The target is D-aminoacyl-tRNA deacylase from Percomorphaceae.

Target sequence: ASEKEETSAQRPEKLQARTIIQQCTQAKVRIRPALDGSDAQWAEIQEGMVVYVCFFDGATEGVTYEMGKILLCRLHCVKSYGTVVLFVPQDSLVGEPAPKEKMQYKDMCEPWWGAQLFSSLVSTCMDLMSDSVKCKKAGVKVEQGVYGQKQEIVLNSVEPLTVLLEF

Starting nanobody, numbered sequentially along the chain: QVQLQESGGGLVQPGGSLRLSCAASGSISSKYTMGWYRQAPGKQREPVAISLSVDNTGYAEPVKGRFTISRDNAQNKVYLQMNSLKPEDTAVYYCWLFDRRSLRLSWGQGTQVTVSS

Modelled complex:
């Protein structure tokens, strides 16, 4: 009883992060707009998995551990997601209904902290994949959008297999 | 297992400085993130500073420009230099370490920082 209560007392019930995961045949997100005659730069993947990510107020570093574990399992265990992942920051995923049929975004974590958690999640996934013989043989890649920028996103999919995961 | 031991807390007057230290021991991979949280009485724990690597750090807005996080990878220590301290900085400061390879998050026991005249 005490061991279960202590685990529950860490407040795992408060949402720390939310993700939407979709399979794609191709996806890209703009990381730098076109400027001064230079073309826009995109982070792009072919067949793979797109992960939209938001973090809530109160999120801790530990949430990136849980997210990394689940996402890595999906890359290795679910053939339909492929071997490439594109992380896309999407703060609007914290949105919830509010009175008068409006949306509210009040539970969003501080932007500086969200940026750090996003970076930590991506780095964790990269580190895990670089140490995996299976990932190296498969040519697994991790790509990412830029936290805090407006996201122009293009996604092509035949069967997106959309999944919501909350942490 | 990773064990974290904080030190350097204490009582200081407003405008003063303290340097917190956190020593990590045990089985640690070469890829880890360290940082500091704080919890003031009656408030929720909040992040203060993070070091993703030696060259990649972040700070909460209320402490930006006053606090500096740094690492000594040879000794597996992280420091938090706290300057221009304010009464609002009074809290228990917790060190943490996230090992990105083992996926283990470790916490220290905390060290009290009190800023009062």
């Amino acid at each position: 009883a005490s061991e279960k209560e202590e685990t529950s007392a860490q407040r795992p019930e408060k949402l720390q992060a939310r993700t939407i995961i979709q399979q794609c045949t191709q996806a890209k997100v703009r990381i730098r707009p076109a400027l001064d005659g230079s073309d826009a730069q995109w982070a792009e993947i072919q067949e793979g998995m797109v992960v939209y990510v938001c973090f809530f107020d109160g999120a801790t570093e530990g949430v990136t551990y849980e997210m990394g574990k689940i996402l890595l399992c999906r890359l290795h265990c679910v053939k339909s997601y492929g071997t490439v992942v594109l992380f896309v920051p999407q703060d609007s995923l914290v949105g919830e209904p509010a009175p008068k049929e409006k949306m509210q975004y009040k539970d969003m974590c501080e932007p500086w902290w969200g940026a750090q958690l996003f970076s930590s999640l991506v780095s964790t996934c990269m580190d895990l994949m670089s140490d995996s013989v299976k990932c190296k043989k498969a040519g697994v890649k991790v790509e990412q959008g830029v936290y805090g920028q407006k996201q122009e996103i293009v996604l092509n999919s035949v069967e997106p297999l959309t999944v919501l995961l909350e942490f | 297992q990773v064990q974290l031991q904080e030190s350097g807390g204490g009582l200081v007057q407003p405008g003063g400085s303290l340097r917190l230290s956190c020593a990590a021991s045990g089985s640690i991979s070469s890829k880890y993130t360290m940082g500091w949280y704080r919890q003031a009485p009656g408030k929720q724990r909040e992040p203060v500073a993070i070091s993703l690597s030696v060259d990649n750090t972040g700070y909460a807005e209320p402490v930006k420009g006053r606090f500096t996080i740094s690492r000594d990878n040879a000794q597996n220590k992280v420091y938090l230099q706290m300057n221009s301290l304010k009464p609002e900085d009074t809290a228990v400061y917790y060190c943490w370490l996230f090992d990105r390879r083992s996926l283990r998050l470790s916490w220290g026991q905390g060290t009290q920082v009190t800023v009062s005249s």

Every complex described here is a computed model, so the binding outcomes are predictions rather than measurements.

## Variant 1: Phe98 to Leu

Replacing Phe98 with Leu in the binder's CDR3 loop is predicted to impair binding severely. The phenyl ring rests against Glu61, Tyr65 and Thr124 of the target, whereas with the smaller leucine the binder cannot be placed reliably. Loss of the ring's broad packing surface is one possible cause. The starting design remains the template, the best design so far and the one on which the next replacement is made.

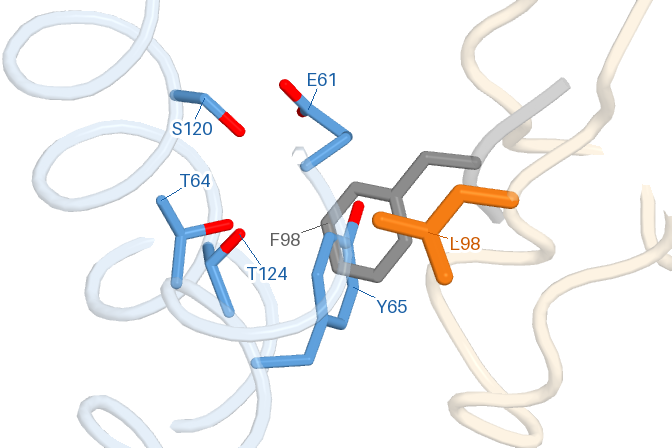
Phe98 to Leu, with the old side chain in gray, the new one in orange, and target residues Glu61, Thr64, Tyr65, Ser120 and Thr124 in blue. Throughout, dashed lines are the polar contacts of just the one model drawn; some don't hold up in repeat predictions, and the text doesn't count them.

## Variant 2: Leu103 to Gly

Leu103 to Gly, also in CDR3, gives a better predicted binder. Leucine lies against the target's Tyr65, Lys69 and Leu128, while glycine, having no side chain, only grazes Tyr65. Elsewhere, binder Lys31 gains a salt bridge to target Asp127, binder Phe98 trades target Thr124 for Gly62, and binder Arg101 stops packing against target Asp131 but keeps its salt bridge there.

A side chain can evidently make contacts and still be a liability. Glycine may relieve crowding or allow a backbone conformation that suits the loop. This variant becomes the template.

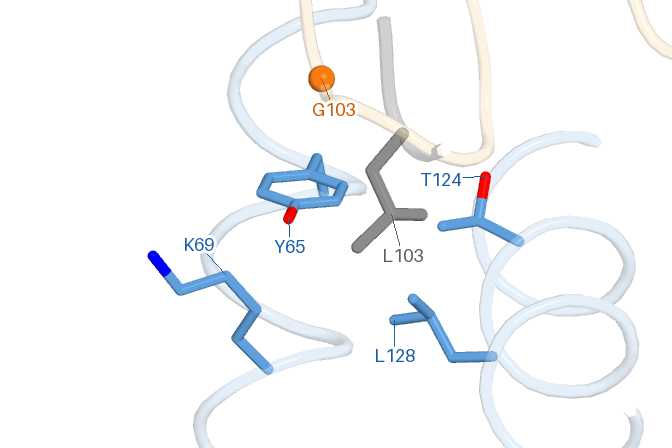
Leu103 to Gly, shown with target Tyr65, Lys69, Thr124 and Leu128.

## Variant 3: Arg101 to Tyr

The CDR3 replacement Arg101 to Tyr is predicted to be harmful. Arginine forms a salt bridge with the target's Asp131, and tyrosine instead lies against both Asp127 and Asp131. A neutral ring offers these carboxylates no opposite charge, which probably makes it a poorer partner for this acidic patch. Arg101 stays.

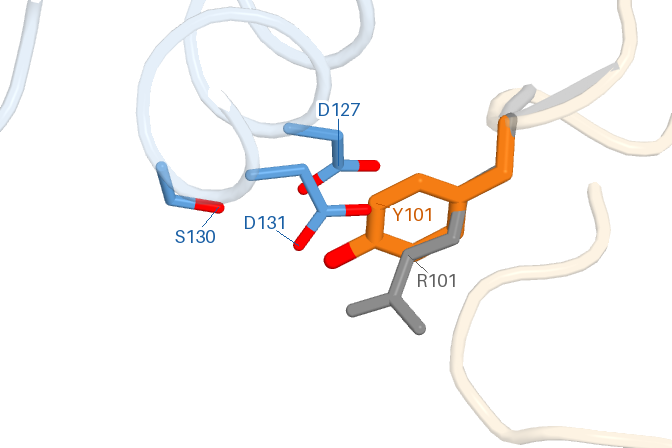
Arg101 to Tyr, shown with target Asp127, Ser130 and Asp131.

## Variant 4: Arg104 to Glu

Changing Arg104 to Glu is predicted to be harmless, though it brings no gain. Neither side chain keeps a steady contact with the target, which is probably why even a charge reversal within CDR3 matters so little. The template keeps its arginine.

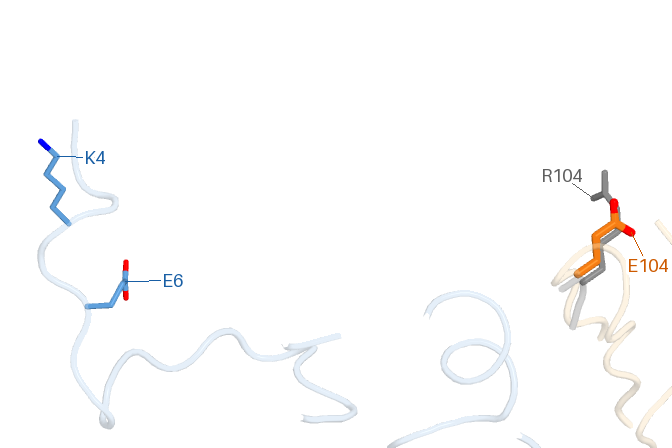
Arg104 to Glu, with target Lys4 and Glu6 drawn.

## Variant 5: Arg100 to Thr

Arg100 to Thr, in CDR3, leaves predicted binding about the same. The arginine runs along the target's Ser123 and Thr124 and makes a salt bridge with Asp127, while the short threonine only brushes Tyr65 and Asp127. The binder also shifts position: its Thr33 gains a hydrogen bond to target Glu61, its Leu105 reaches target Thr60, and its Leu52 leaves target Ser120. The new contacts may offset the lost ones. The replacement is not carried forward.

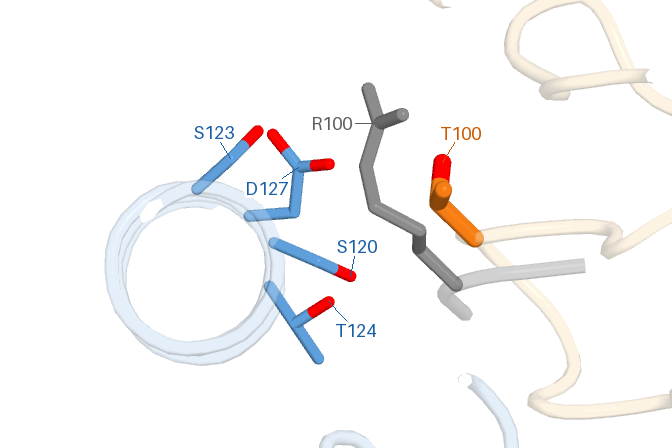
Arg100 to Thr, shown with target Ser120, Ser123, Thr124 and Asp127.

## Variant 6: Arg100 to Tyr

At the same position, Arg100 to Tyr is predicted to destabilize the complex greatly. The salt bridge and close packing give way to glancing contacts with the target's Glu61, Tyr65, Ser120, Thr124 and Asp127, and binder Leu52 again loses target Ser120.

Threonine also gives up the salt bridge, so that loss alone cannot account for the result. The likelier difference is that the bulky, rigid ring brings no firm contacts in exchange. The template retains Arg100.

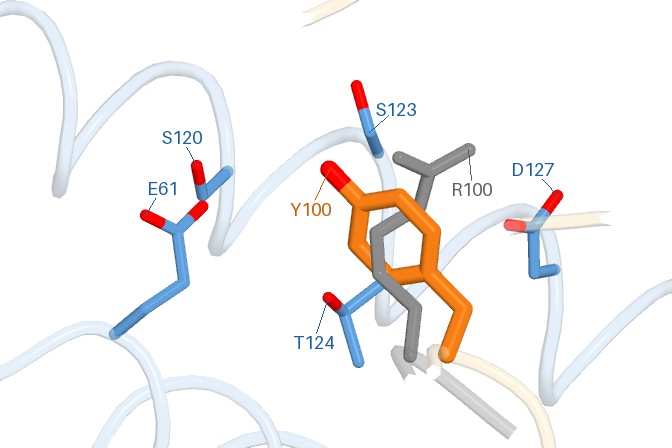
Arg100 to Tyr, shown with target Glu61, Ser120, Ser123, Thr124 and Asp127.

## Variant 7: Gly103 to Arg

With Gly103 to Arg, the nanobody is a far poorer predicted binder. Glycine just reaches the target's Tyr65, and the arginine variant has no dependable placement from which to read contacts. A long side chain may crowd the loop, or the loop may need glycine's backbone freedom. Gly103 is kept.

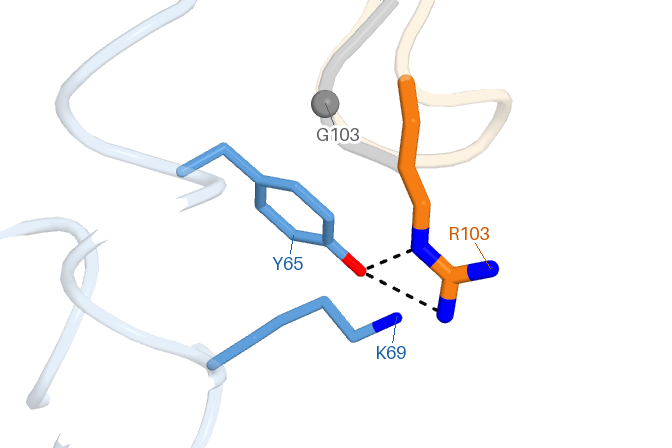
Gly103 to Arg, shown with target Tyr65 and Lys69.

## Variant 8: Phe98 to Leu

Phe98 to Leu, now made on the template carrying Gly103, is predicted to improve binding. Phenylalanine contacts the target's Glu61, Gly62 and Tyr65, and leucine keeps only Glu61. However, binder Leu52 gains packing against target Ser119, and binder Arg101 regains it against target Asp131.

This is the same replacement as in variant 1, and the two backgrounds differ only at position 103. Its effect therefore depends on that residue. Perhaps a loop containing glycine can settle around the smaller side chain, while a loop containing Leu103 cannot. The template now carries both Leu98 and Gly103.

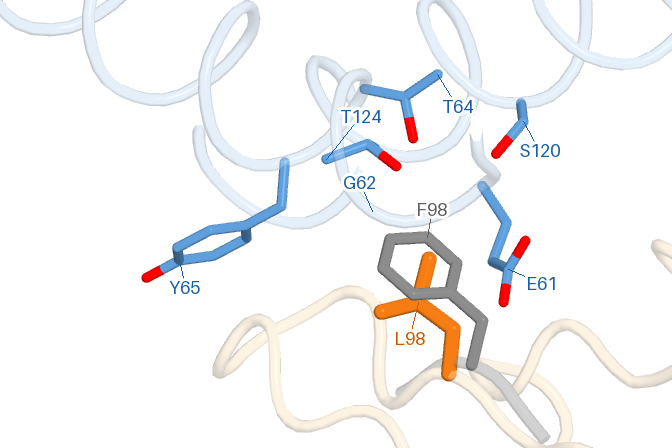
Phe98 to Leu, shown with target Glu61, Gly62, Thr64, Tyr65, Ser120 and Thr124.

## Variant 9: Ser102 to Gly

Ser102 to Gly, in CDR3, is predicted to be very harmful. The serine's backbone makes a hydrogen bond to the target's Tyr65, which glycine reduces to a faint contact. Binder Arg100 also loses its packing against target Ser123, although binder Tyr37 gains target Trp113. A second glycine beside Gly103 may leave the loop too flexible to hold its shape. The template is unchanged.

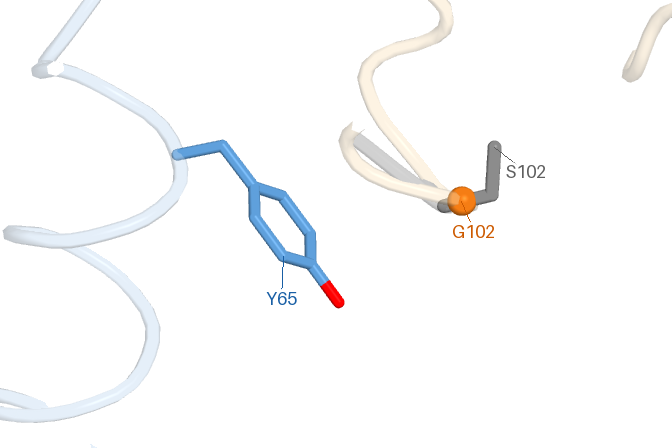
Ser102 to Gly, shown with target Tyr65.

## Variant 10: Ser102 to Phe

Changing Ser102 to Phe yields a much poorer predicted binder. The backbone hydrogen bond to target Tyr65 disappears, and despite its size the phenylalanine hardly meets that residue. Binder Arg101 also stops packing against target Asp131. The ring may displace the loop without finding a surface of its own, and serine is retained.

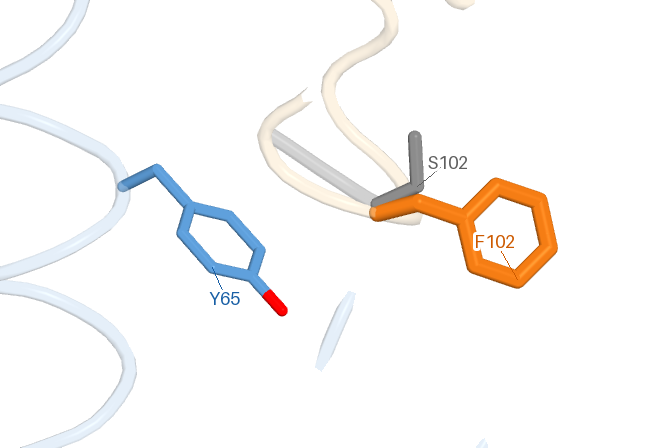
Ser102 to Phe, shown with target Tyr65.

## Variant 11: Ser102 to Pro

Ser102 to Pro is predicted to impair binding sharply. Yet the backbone hydrogen bond to target Tyr65 survives, and packing is added between binder Tyr37 and target Trp113 and between binder Arg100 and target Asp127. The contacts do not explain this outcome, though proline's restricted backbone could strain the loop. Keeping the hydrogen bond is evidently not enough, and Ser102 stays.

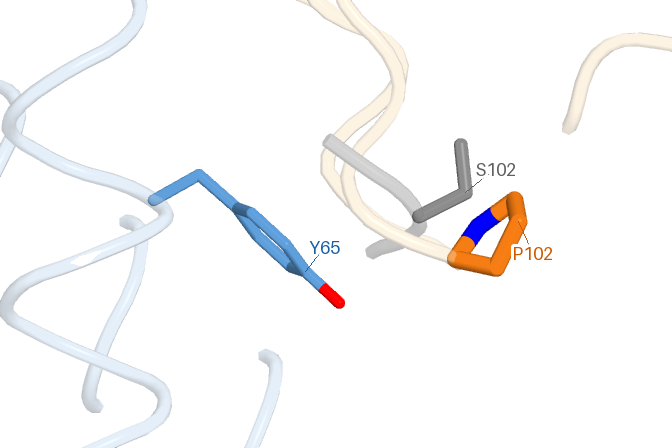
Ser102 to Pro, shown with target Tyr65.

## Variant 12: Leu52 to Tyr

In CDR2, Leu52 to Tyr is predicted to destabilize the complex strongly. Leucine sits against the target's Ser119 and Ser120. Tyrosine keeps Ser120 and forms hydrogen bonds to both the backbone and the side chain of target Gln116. Meanwhile, the backbone of binder Arg101 gains a hydrogen bond to target Tyr65, but binder Arg100 loses its packing against target Ser123 and Thr124.

New hydrogen bonds need not be a net gain, since they replace bonds to water. Here the larger ring may also disturb the fit along the target helix. The template keeps Leu52.

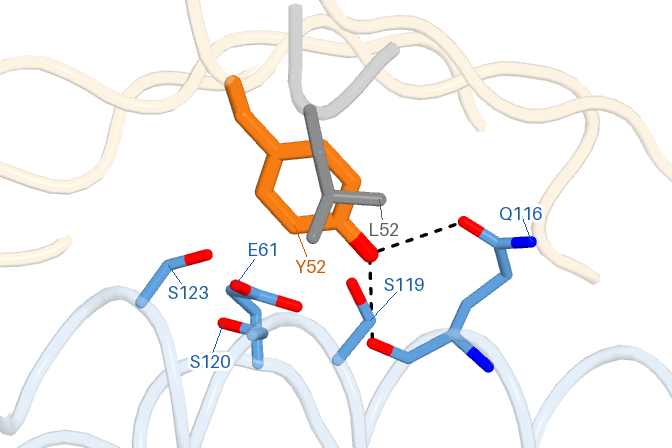
Leu52 to Tyr, shown with target Glu61, Gln116, Ser119, Ser120 and Ser123.

## Variant 13: Leu105 to Met

Leu105 to Met, in CDR3, is predicted to be neutral for binding. Both side chains rest on the target's Glu61, and methionine also reaches Gly62. These hydrophobic residues of similar size appear to do the same job, and the replacement is not adopted.

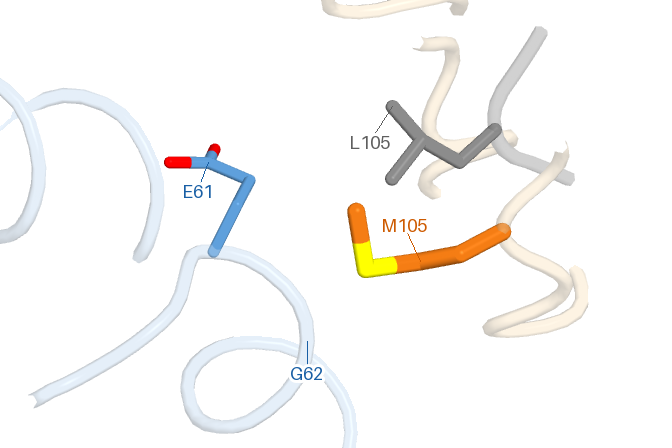
Leu105 to Met, shown with target Glu61 and Gly62.

## Variant 14: Ser102 to Tyr

The variant with Ser102 to Tyr is a far poorer predicted binder. As with phenylalanine, the backbone hydrogen bond to target Tyr65 fades to a light touch, and binder Arg101 loses its packing against target Asp131. A hydroxyl at the end of a ring does not substitute for serine. Taken together, the replacements here suggest that the loop needs a small residue with a backbone neither as free as glycine's nor as constrained as proline's. Ser102 remains.

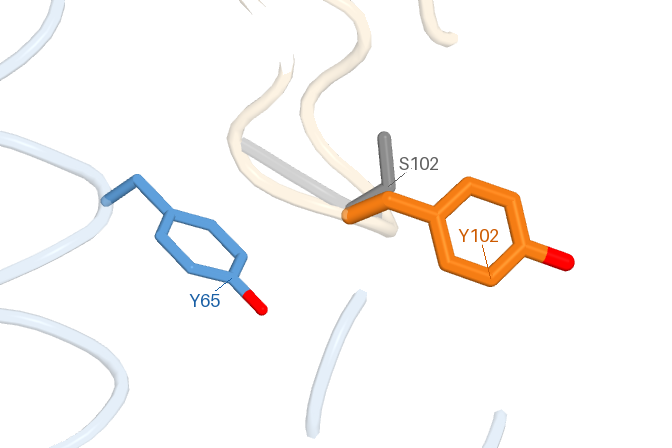
Ser102 to Tyr, shown with target Tyr65.

## Variant 15: Gly103 to Ser

Gly103 to Ser is predicted to be highly harmful. Glycine's marginal contact with target Tyr65 gives way to a model in which the binder's position is uncertain. Serine, arginine and leucine differ widely in size and polarity, yet all fare worse than glycine. This suggests a need for either an unusual backbone conformation or the absence of any side chain. The template is unchanged.

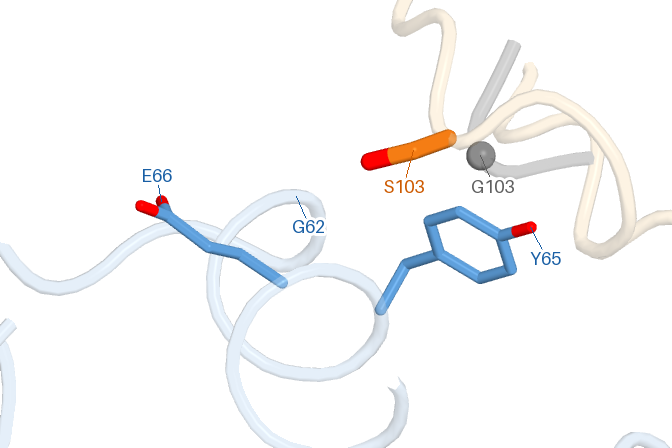
Gly103 to Ser, shown with target Gly62, Tyr65 and Glu66.

## The final design

The best design carries Phe98 to Leu and Leu103 to Gly. It is a far better predicted binder than the starting nanobody, and its interface is modelled with moderate confidence.

Final sequence: QVQLQESGGGLVQPGGSLRLSCAASGSISSKYTMGWYRQAPGKQREPVAISLSVDNTGYAEPVKGRFTISRDNAQNKVYLQMNSLKPEDTAVYYCWLLDRRSGRLSWGQGTQVTVSS

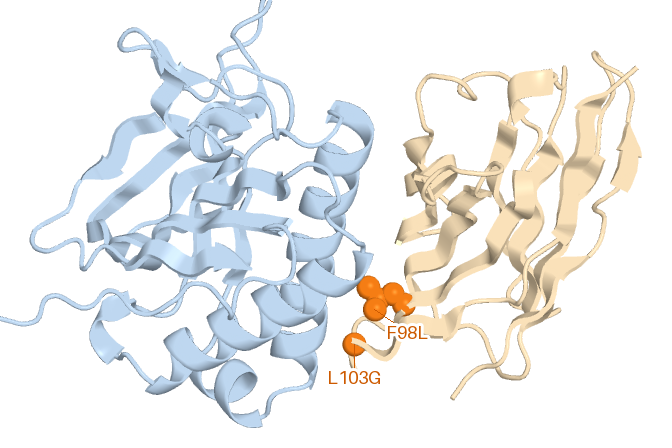
The whole final complex, with the target in pale blue, the binder in pale orange, and the changed positions 98 and 103 as orange spheres.

## What this target wants from a binder

The modelled site is largely helical. Binder Pro47, Ile50 and Ala60 cover the target's Trp112, Trp113 and Gln116, while binder Tyr37, Trp96, Leu98 and Leu105 gather around target Glu61. Binder Lys31, Arg100 and Arg101 meet the acidic pair of target Asp127 and Asp131. Positions 31, 37, 47, 50, 60 and 96 are never varied, so their preferences are unknown.

In the binder's CDR3, the predictions favor glycine at 103 and, with that glycine present, leucine over phenylalanine at 98. They favor serine at 102, where the backbone bonds to target Tyr65, and positively charged arginine over tyrosine at 101. Position 100 accepts arginine or threonine, 105 accepts hydrophobic leucine or methionine, and 104 tolerates either charge. In CDR2, aliphatic Leu52 suits the surface at target Ser119 and Ser120.

The predictions disfavor tyrosine at 52, 100 and 101, aromatic residues, glycine or proline at 102, and every side chain tried at 103. Overall, they appear to reward a well-fitting CDR3 loop more than added bulk or extra contacts.